Biochemist: Which surface of the target, a ferritin-like domain-containing protein, does this nanobody cover?

The target sequence is MSNKNEIIKSLQFLVTNLSQAADLHAMQSRIFASQGFSKLAEKYKEHAAEEREFVVKFMDRILDLGGELKLESKEGDKVYKDAVEFIKADFEVSKNGLCEVATFVENAKADYIRMIC

The starting nanobody is QVKLEESGGGSVQAGGSLRLSCAASGHISSLNLMGWFRQVPGKEREGVARIFRGKSFKWYADSVRDRFTISQDNAKNTVYLQMNSLKLEDTAIYYCTLLILDAGGSLTIEEVWGQGTQVTVSS

The predicted pose of the binder on its target:
């Protein structure tokens, strides 16, 4: 049913997509830090670090299976200045995060948060 | 001990739609890839769509992009494949697959396959 090559393709898909997610989260962390959102910045710094740890494990398994690592291009995700807009764009993983972030943003921007939380 | 329960296959005329479901039961780590492969008898199996459920990354084969949509219901450990604008060449056995990733130490991988469901598209 399965073969080694299909597992390698799946791991490479994760390497490509998760590496970009880690870079995005690192960039968002520095933007939030520059805006004084220290708690949010630290959360996304930790998130990026965790994602990079998984990427290394996926790369190692590709090599263990006899595969080759590839540096693939992927259209970049948007980088956001506004914390609420970023959390809205960062899918289901961020649902609880969006409610957590609401305490850090201006009241005028919180109307969407009140509807979700 | 993880099991996949597939449903939704059948016959349809070209241009029609079908929706496949795949429900996973048993203990599944939060990091997993779930999706479908398909096989025309006498040909190699090909990937159709995958979703990485930890981050909702979605992949589609070029031949089905814009016609098929993969989605998930995490509360039910279920993924769905909405197949629209079906063509004769979509006729195949569709296998649900699940790749379970455990990264607590060295990465371990468990692969689970469904029994397959026939999709037949007629003119």
């Amino acid at each position: 049913m399965s073969n080694k090559n299909e597992i390698i393709k799946s791991l490479q898909f994760l390497v490509t997509n998760l590496s970009q997610a880690a870079d995005l989260h690192a960039m968002q962390s520095r933007i939030f830090a520059s805006q004084g959102f220290s708690k949010l910045a630290e959360k996304y710094k930790e998130h990026a670090a965790e994602e990079r740890e998984f990427v290394v494990k996926f790369m190692d398994r590709i090599l263990d299976l006899g595969g080759e690592l590839k540096l693939e291009s992927k259209e970049g995700d948007k980088v956001y200045k506004d914390a609420v807009e970023f959390i809205k764009a960062d899918f289901e993983v961020s649902k609880n995060g969006l409610c957590e972030v609401a305490t850090f943003v201006e009241n005028a921007k919180a109307d969407y948060i009140r509807m979700i939380c | 001990q993880v099991k996949l329960e597939e449903s939704g296959g059948g016959s349809v005329q070209a241009g029609g739609s079908l929706r496949l479901s795949c429900a996973a039961s048993g203990h599944i780590s939060s990091l997993n890839l779930m999706g479908w492969f398909r096989q025309v008898p006498g040909k190699e199996r090909e990937g159709v769509a995958r979703i990485f459920r930890g981050k909702s990354f979605k992949w589609y084969a070029d031949s089905v992009r814009d016609r098929f949509t993969i989605s998930q219901d995490n509360a039910k450990n279920t993924v769905y494949l909405q197949m629209n604008s079906l063509k004769l060449e979509d006729t195949a056995i569709y296998y649900c697959t699940l790749l379970i990733l455990d990264a607590g130490g060295s990465l371990t991988i468990e692969e689970v396959w469904g029994q397959g469901t026939q999709v037949t598209v007629s003119s």

Structural biologist: A mostly helical face, where target Phe13, Leu14, Leu18, Phe54 and Phe58 offer nonpolar surface beside the charged Glu6, Glu51, Lys57 and Arg61. Every structure and binding outcome here is computed, not measured. Numbering is sequential along each chain, with no antibody scheme.

Biochemist: In the first trial, how do the binder mutations Leu33 to Ile and Ala103 to Val affect the favourability of binding?

Structural biologist: It is predicted to stay about the same. Ile33 in CDR1 keeps target Phe13 and Leu14 and adds Ser10, while Val103 in CDR3 adds target Phe58 to its Phe54 contact. Binder Glu111 loses its hydrogen bond to target Ser2. The starting design stays.

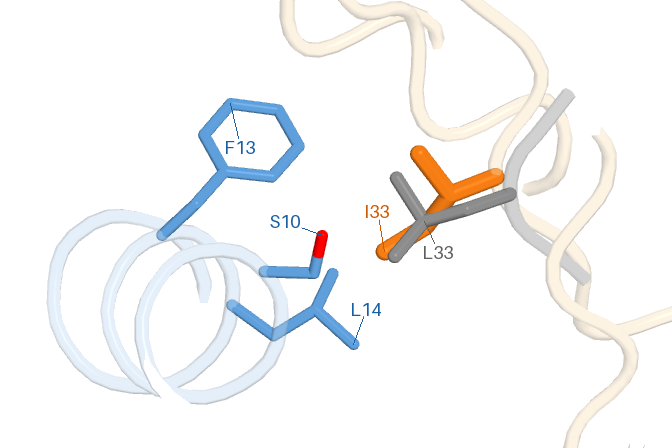
Leu33 to Ile near target Ser10, Phe13 and Leu14, with the old side chain gray, the new one orange and target residues blue. Throughout, dashed lines are the polar contacts of just the one model drawn; only those that persist from model to model count as bonds in the text.

Biochemist: What is the expected outcome of Leu31 to Tyr with Thr108 to Leu?

Structural biologist: Likely impaired binding, with no dependable pose. Leu31 in CDR1 rests on target Phe54, while Thr108 has no steady contact. Tyrosine may be too bulky there, but the mutations can't be separated.

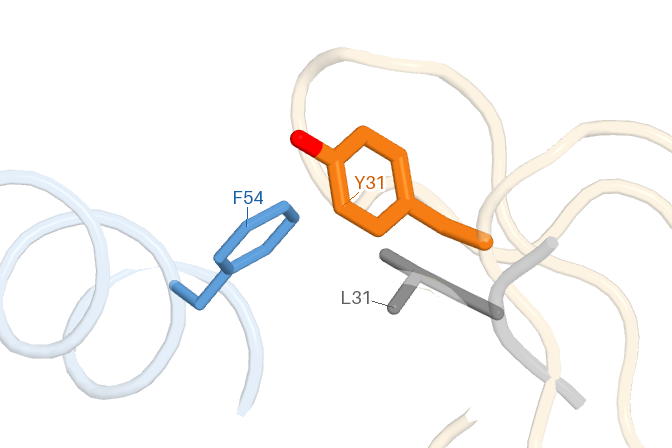
Leu31 to Tyr beside target Phe54.

Biochemist: What's the verdict on Leu33 to Ile with Leu107 to Val?

Structural biologist: Neutral, by prediction, so neither is kept. Ile33 again adds target Ser10. Val107 in CDR3 retains target Phe58 and Arg61, adds Lys57 and makes a backbone hydrogen bond to Arg61, but binder Gly105 loses its bond to target Lys57. The changes may offset each other.

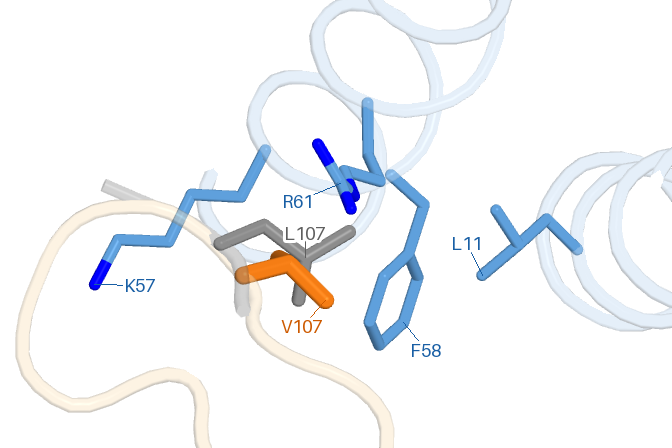
Leu107 to Val among target Leu11, Lys57, Phe58 and Arg61.

Biochemist: Does Leu31 to Met with Leu107 to Met enhance affinity?

Structural biologist: No, predicted affinity is comparable, and the start stands. Met31 reaches target Phe58 as well as Phe54. Met107 gives up Phe58 and gains a backbone bond to target Arg61, while the bond from binder Gly105 goes. Both sites seem to tolerate a flexible nonpolar chain.

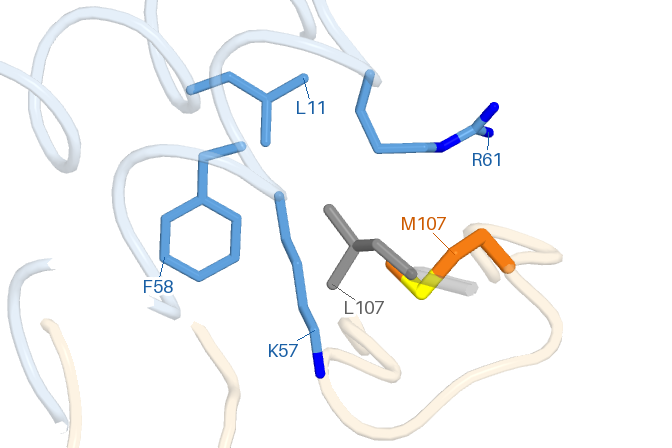
Leu107 to Met near target Leu11, Lys57, Phe58 and Arg61.

Biochemist: What do Leu33 to Ser and Gly105 to Pro do to complex formation?

Structural biologist: It is predicted to be strongly disfavoured, and the pose is unreliable. Serine offers little to cover target Phe13 and Leu14, and proline could distort the backbone through which Gly105 bonds to target Lys57.

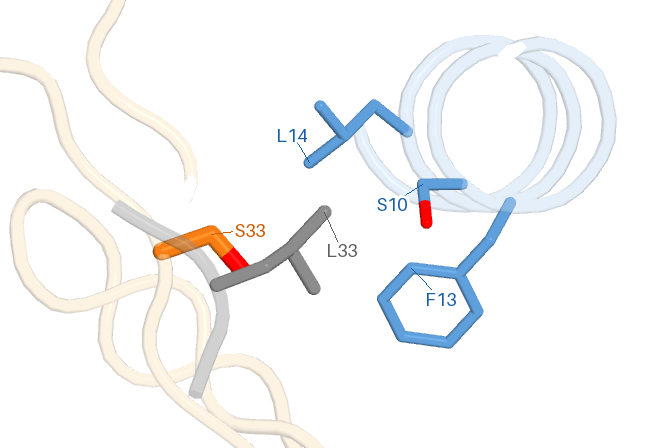
Leu33 to Ser near target Ser10, Phe13 and Leu14.

Biochemist: How does binding respond to Leu107 to Glu with Ile109 to Trp?

Structural biologist: Its predicted favourability goes down, with no trustworthy pose. Leu107 lies against target Phe58 and Arg61, and Ile109 against Leu11 and Arg61. A charge may suit that packing poorly despite the nearby arginine, or tryptophan may crowd it.

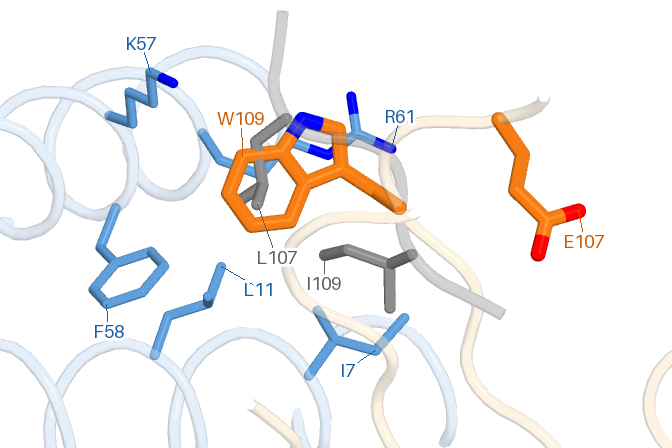
Leu107 to Glu and Ile109 to Trp near target Ile7, Leu11, Lys57, Phe58 and Arg61.

Biochemist: What should we expect from Ser30 to Arg with Ala103 to Val?

Structural biologist: Likely improved binding, making this the best design so far. Ser30 in CDR1 has no steady partner, whereas arginine just grazes the oppositely charged target Glu50. Val103 adds target Phe58 and keeps Phe54 and the backbone bond to Lys57. Its earlier pairing was neutral, which hints at a role for Arg30 without isolating it.

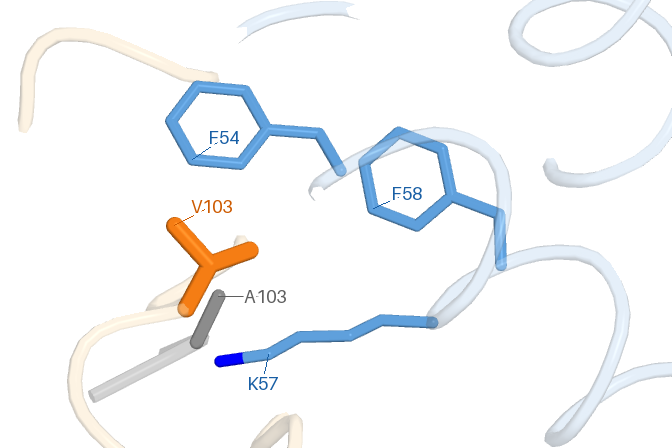
Ala103 to Val beside target Phe54, Lys57 and Phe58.

Biochemist: And the verdict on Leu31 to Val with Phe57 to Glu?

Structural biologist: Very unfavourable, with much weaker predicted binding and no clear pose. Binder Phe57 in CDR2 covers target Phe13, Asn17 and Leu18, so glutamate would put a charge on largely nonpolar surface. Valine may also fall short of target Phe54, which Leu31 touches.

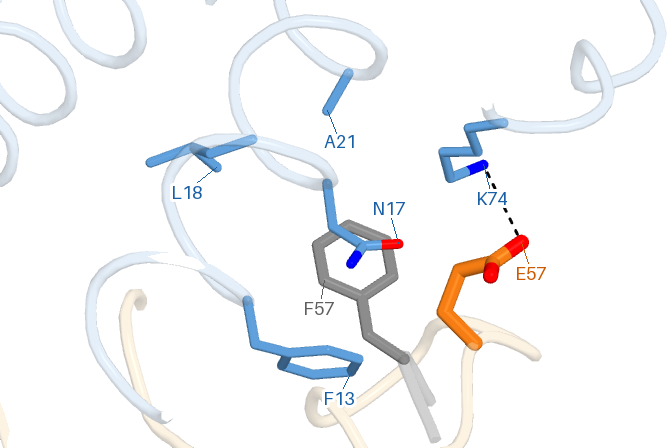
Phe57 to Glu near target Phe13, Asn17, Leu18, Ala21 and Lys74.

Biochemist: Is affinity enhanced by Leu101 to Ala with Gly105 to Ser?

Structural biologist: No, it is predicted to diminish. Ala101 in CDR3 still touches target Phe58, though presumably with less buried surface. Position 105 loses its backbone bond to target Lys57, as does binder Val103, while binder Gly104 gains one, suggesting a rearranged loop.

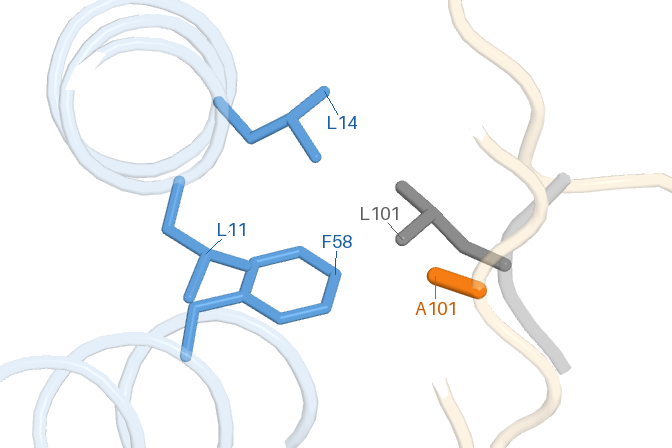
Leu101 to Ala near target Leu11, Leu14 and Phe58.

Biochemist: Predict complex formation for Leu33 to Thr with Lys55 to Thr.

Structural biologist: Strongly disfavoured in the model, which finds no convincing pose. Threonine is smaller and more polar than the leucine against target Phe13 and Leu14, and it cannot replace the salt bridge from Lys55 in CDR2 to target Glu51. Either loss could matter.

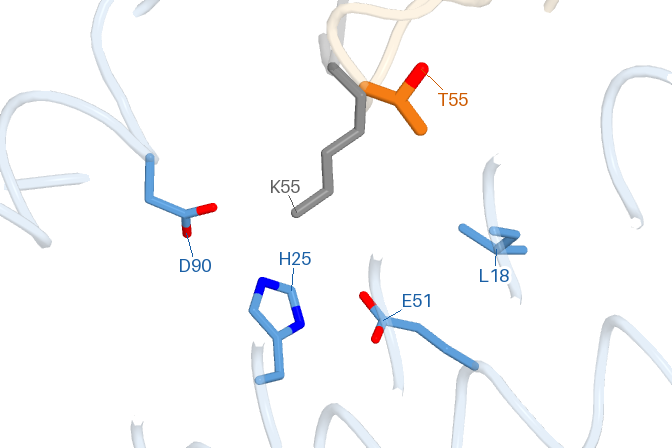
Lys55 to Thr near target Leu18, His25, Glu51 and Asp90, with the variant laid onto the earlier design's pose.

Biochemist: How is favourability affected by Gly54 to Val with Ser106 to Gly?

Structural biologist: It is predicted to go up, and both mutations carry forward. Binder position 54 in CDR2 loses a faint touch on target Val93, while Gly106, unlike the serine, brushes target Lys57. Binder Val103 trades packing on target Phe58 for Lys57. These contacts hardly explain the gain, though glycine may let CDR3 settle differently.

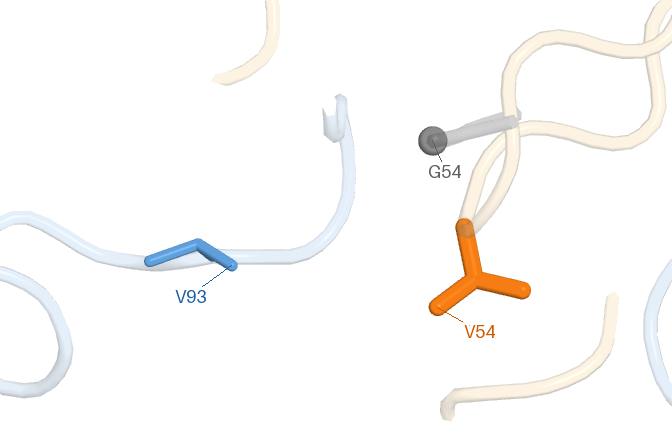
Gly54 to Val near target Val93.

Biochemist: What is expected of Leu99 to Thr with Val103 to Trp?

Structural biologist: Likely severely impaired binding, and the pose is uncertain. Threonine would reduce the nonpolar cover that Leu99 in CDR3 gives target Ile7. Tryptophan may not fit where valine sits against target Phe54 and Lys57.

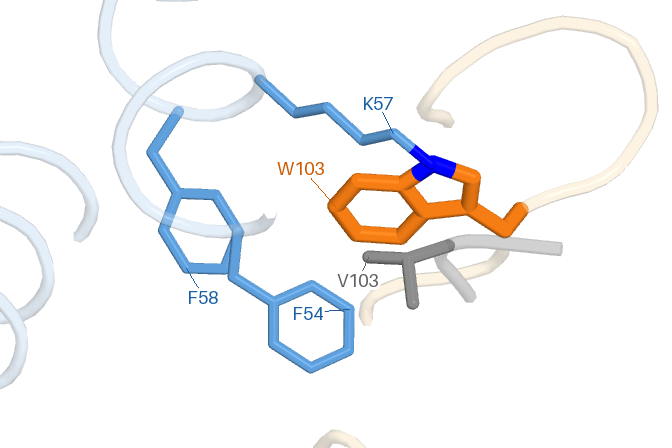
Val103 to Trp beside target Phe54, Lys57 and Phe58.

Biochemist: What's the verdict on Phe52 to Trp with Val103 to Thr?

Structural biologist: Very unfavourable: predicted binding is far weaker. Position 52 in CDR2 keeps target Leu14 but loses Leu18, and Thr103 preserves valine's contacts. So small a change doesn't explain the drop, although a hydroxyl against target Phe54 could be costly.

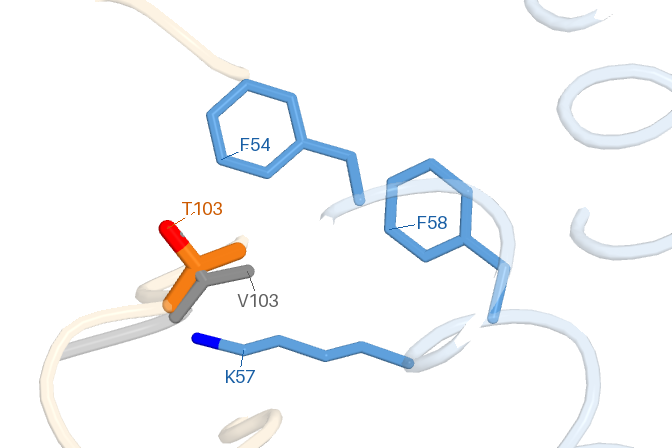
Val103 to Thr beside target Phe54, Lys57 and Phe58.

Biochemist: Does Val54 to Glu with Ile100 to Met raise affinity?

Structural biologist: Yes, predicted affinity is enhanced, and this becomes the best design so far. Neither binder position contacts the target steadily, before or after. Binder Arg30 now leans on target Phe54, so the effect may be indirect.

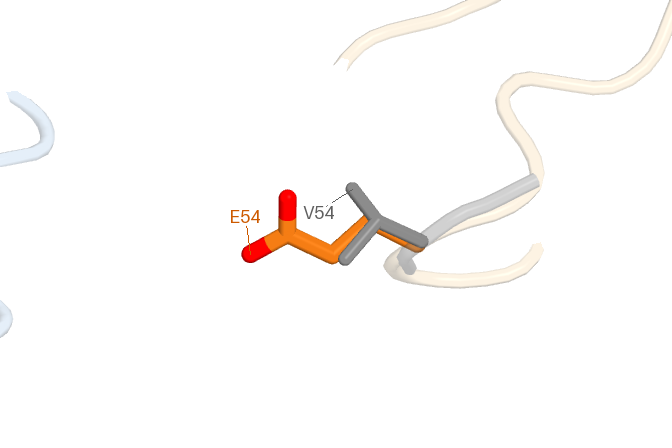
Val54 to Glu, with no target residue close enough to draw.

Biochemist: How does the complex fare with Arg30 to Gly and Gly106 to Arg?

Structural biologist: Its formation is predicted to be disfavoured. By now Arg30 forms a salt bridge with target Glu50 and lies on Phe54, and glycine loses both. Arg106 pairs with target Asp64 but also approaches the positive Arg61, which may cancel that benefit.

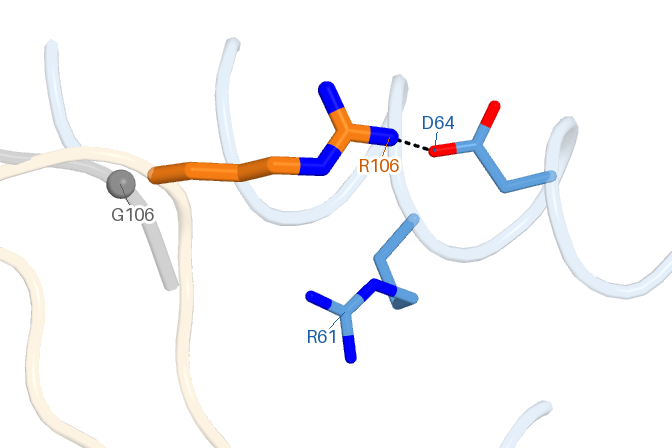
Gly106 to Arg near target Arg61 and Asp64.

Biochemist: What happens to favourability with Arg30 to Ser and Val103 to Ser?

Structural biologist: It falls steeply in the prediction. Neither serine holds the target, so the contacts from these positions to Glu50, Phe54 and Lys57 vanish. Serine at 30 and alanine at 103 serve in the starting design, so polarity at 103 may contribute beyond the loss of size.

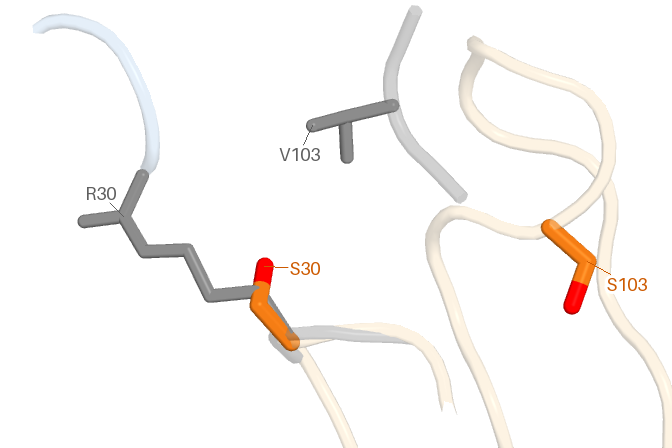
Arg30 to Ser and Val103 to Ser, with the old binder laid onto the new pose and no target residue close enough to draw.

Biochemist: What's the expected result of Ser29 to Pro with Lys55 to Arg?

Structural biologist: Likely comparable binding, so neither is adopted. Position 29 in CDR1 has no steady contact either way. Arg55 loses lysine's packing on target Leu18 and Glu51 but keeps the Glu51 salt bridge, suggesting that charge is what counts here.

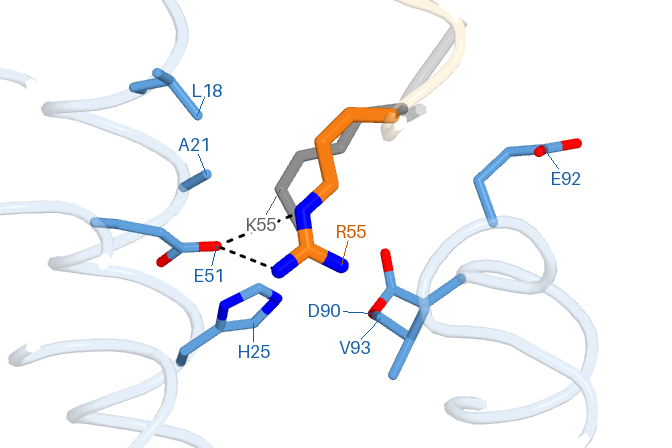
Lys55 to Arg near target Leu18, Ala21, His25, Glu51, Asp90, Glu92 and Val93.

Biochemist: Your verdict on Leu33 to Asn with Val103 to Ser?

Structural biologist: Highly unfavourable, with far weaker modelled binding. The pose shifts, Asn33 loses target Phe13 and only skims Ser10 and Leu14, and Ser103 lets go of target Phe54 and Lys57. Both mutations put polar groups where nonpolar packing seems to be needed.

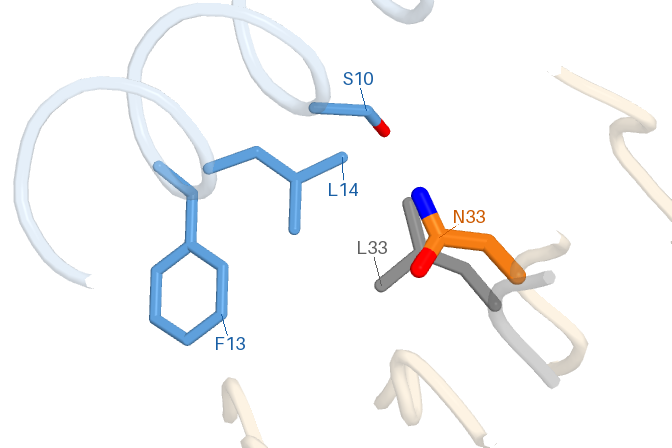
Leu33 to Asn near target Ser10, Phe13 and Leu14.

Biochemist: Does Phe57 to Trp with Leu107 to Ile enhance affinity?

Structural biologist: No, computed affinity is diminished. Trp57 adds target Ala21 and Ile107 adds target Lys57, each keeping the old contacts. But binder Arg30 loses target Glu50 and Phe54, and binder Lys55 leaves target Leu18, so local gains may cost fit elsewhere.

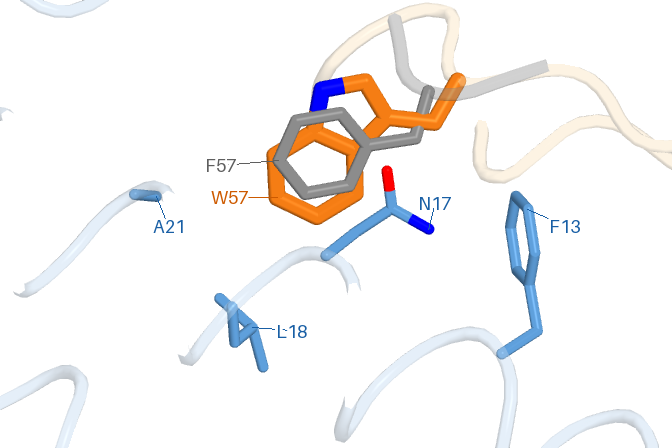
Phe57 to Trp near target Phe13, Asn17, Leu18 and Ala21.

Biochemist: Which design is best overall?

Structural biologist: The one carrying Arg30, Glu54, Met100, Val103 and Gly106. It is predicted to bind far better than the start, though its modelled interface is only moderately certain.

Its sequence is QVKLEESGGGSVQAGGSLRLSCAASGHISRLNLMGWFRQVPGKEREGVARIFREKSFKWYADSVRDRFTISQDNAKNTVYLQMNSLKLEDTAIYYCTLLMLDVGGGLTIEEVWGQGTQVTVSS

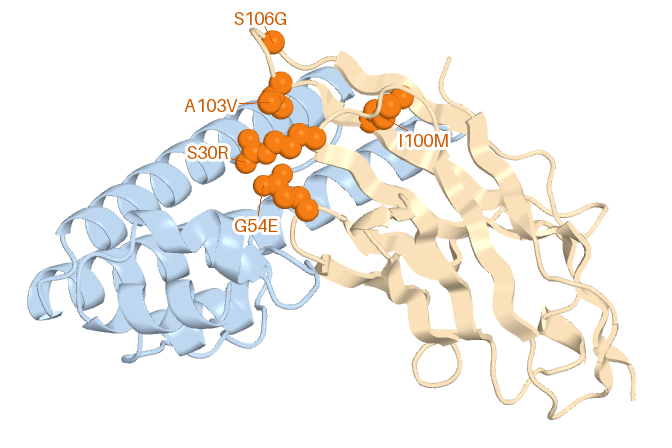
The final complex, with the target pale blue, the binder pale orange and side chains that differ from the start as orange spheres.

Biochemist: So what does this target want from a binder?

Structural biologist: The predictions favour nonpolar cover for its helices. Binder Leu33, Phe52, Phe57 and Trp59 cover the patch of target Phe13, Leu14 and Leu18. Binder Leu31, Leu101, Val103 and Leu107 cover target Phe54 and Phe58, while Leu99 and Ile109 meet target Ile7 and Leu11. Similar nonpolar residues can be tolerated at 31, 33 and 107.

Around that core, they favour positive side chains at binder 30, 50 and 55, facing target Glu50, Glu6 and Glu51 respectively, and a glycine-rich CDR3 whose backbone bonds to target Lys57 and Arg61. They argue against polar residues at 33 and 103, negative charges at 57 and 107, replacing Gly105, and larger aromatics at the packed positions. Since the mutations come in pairs, each of those preferences is an inference.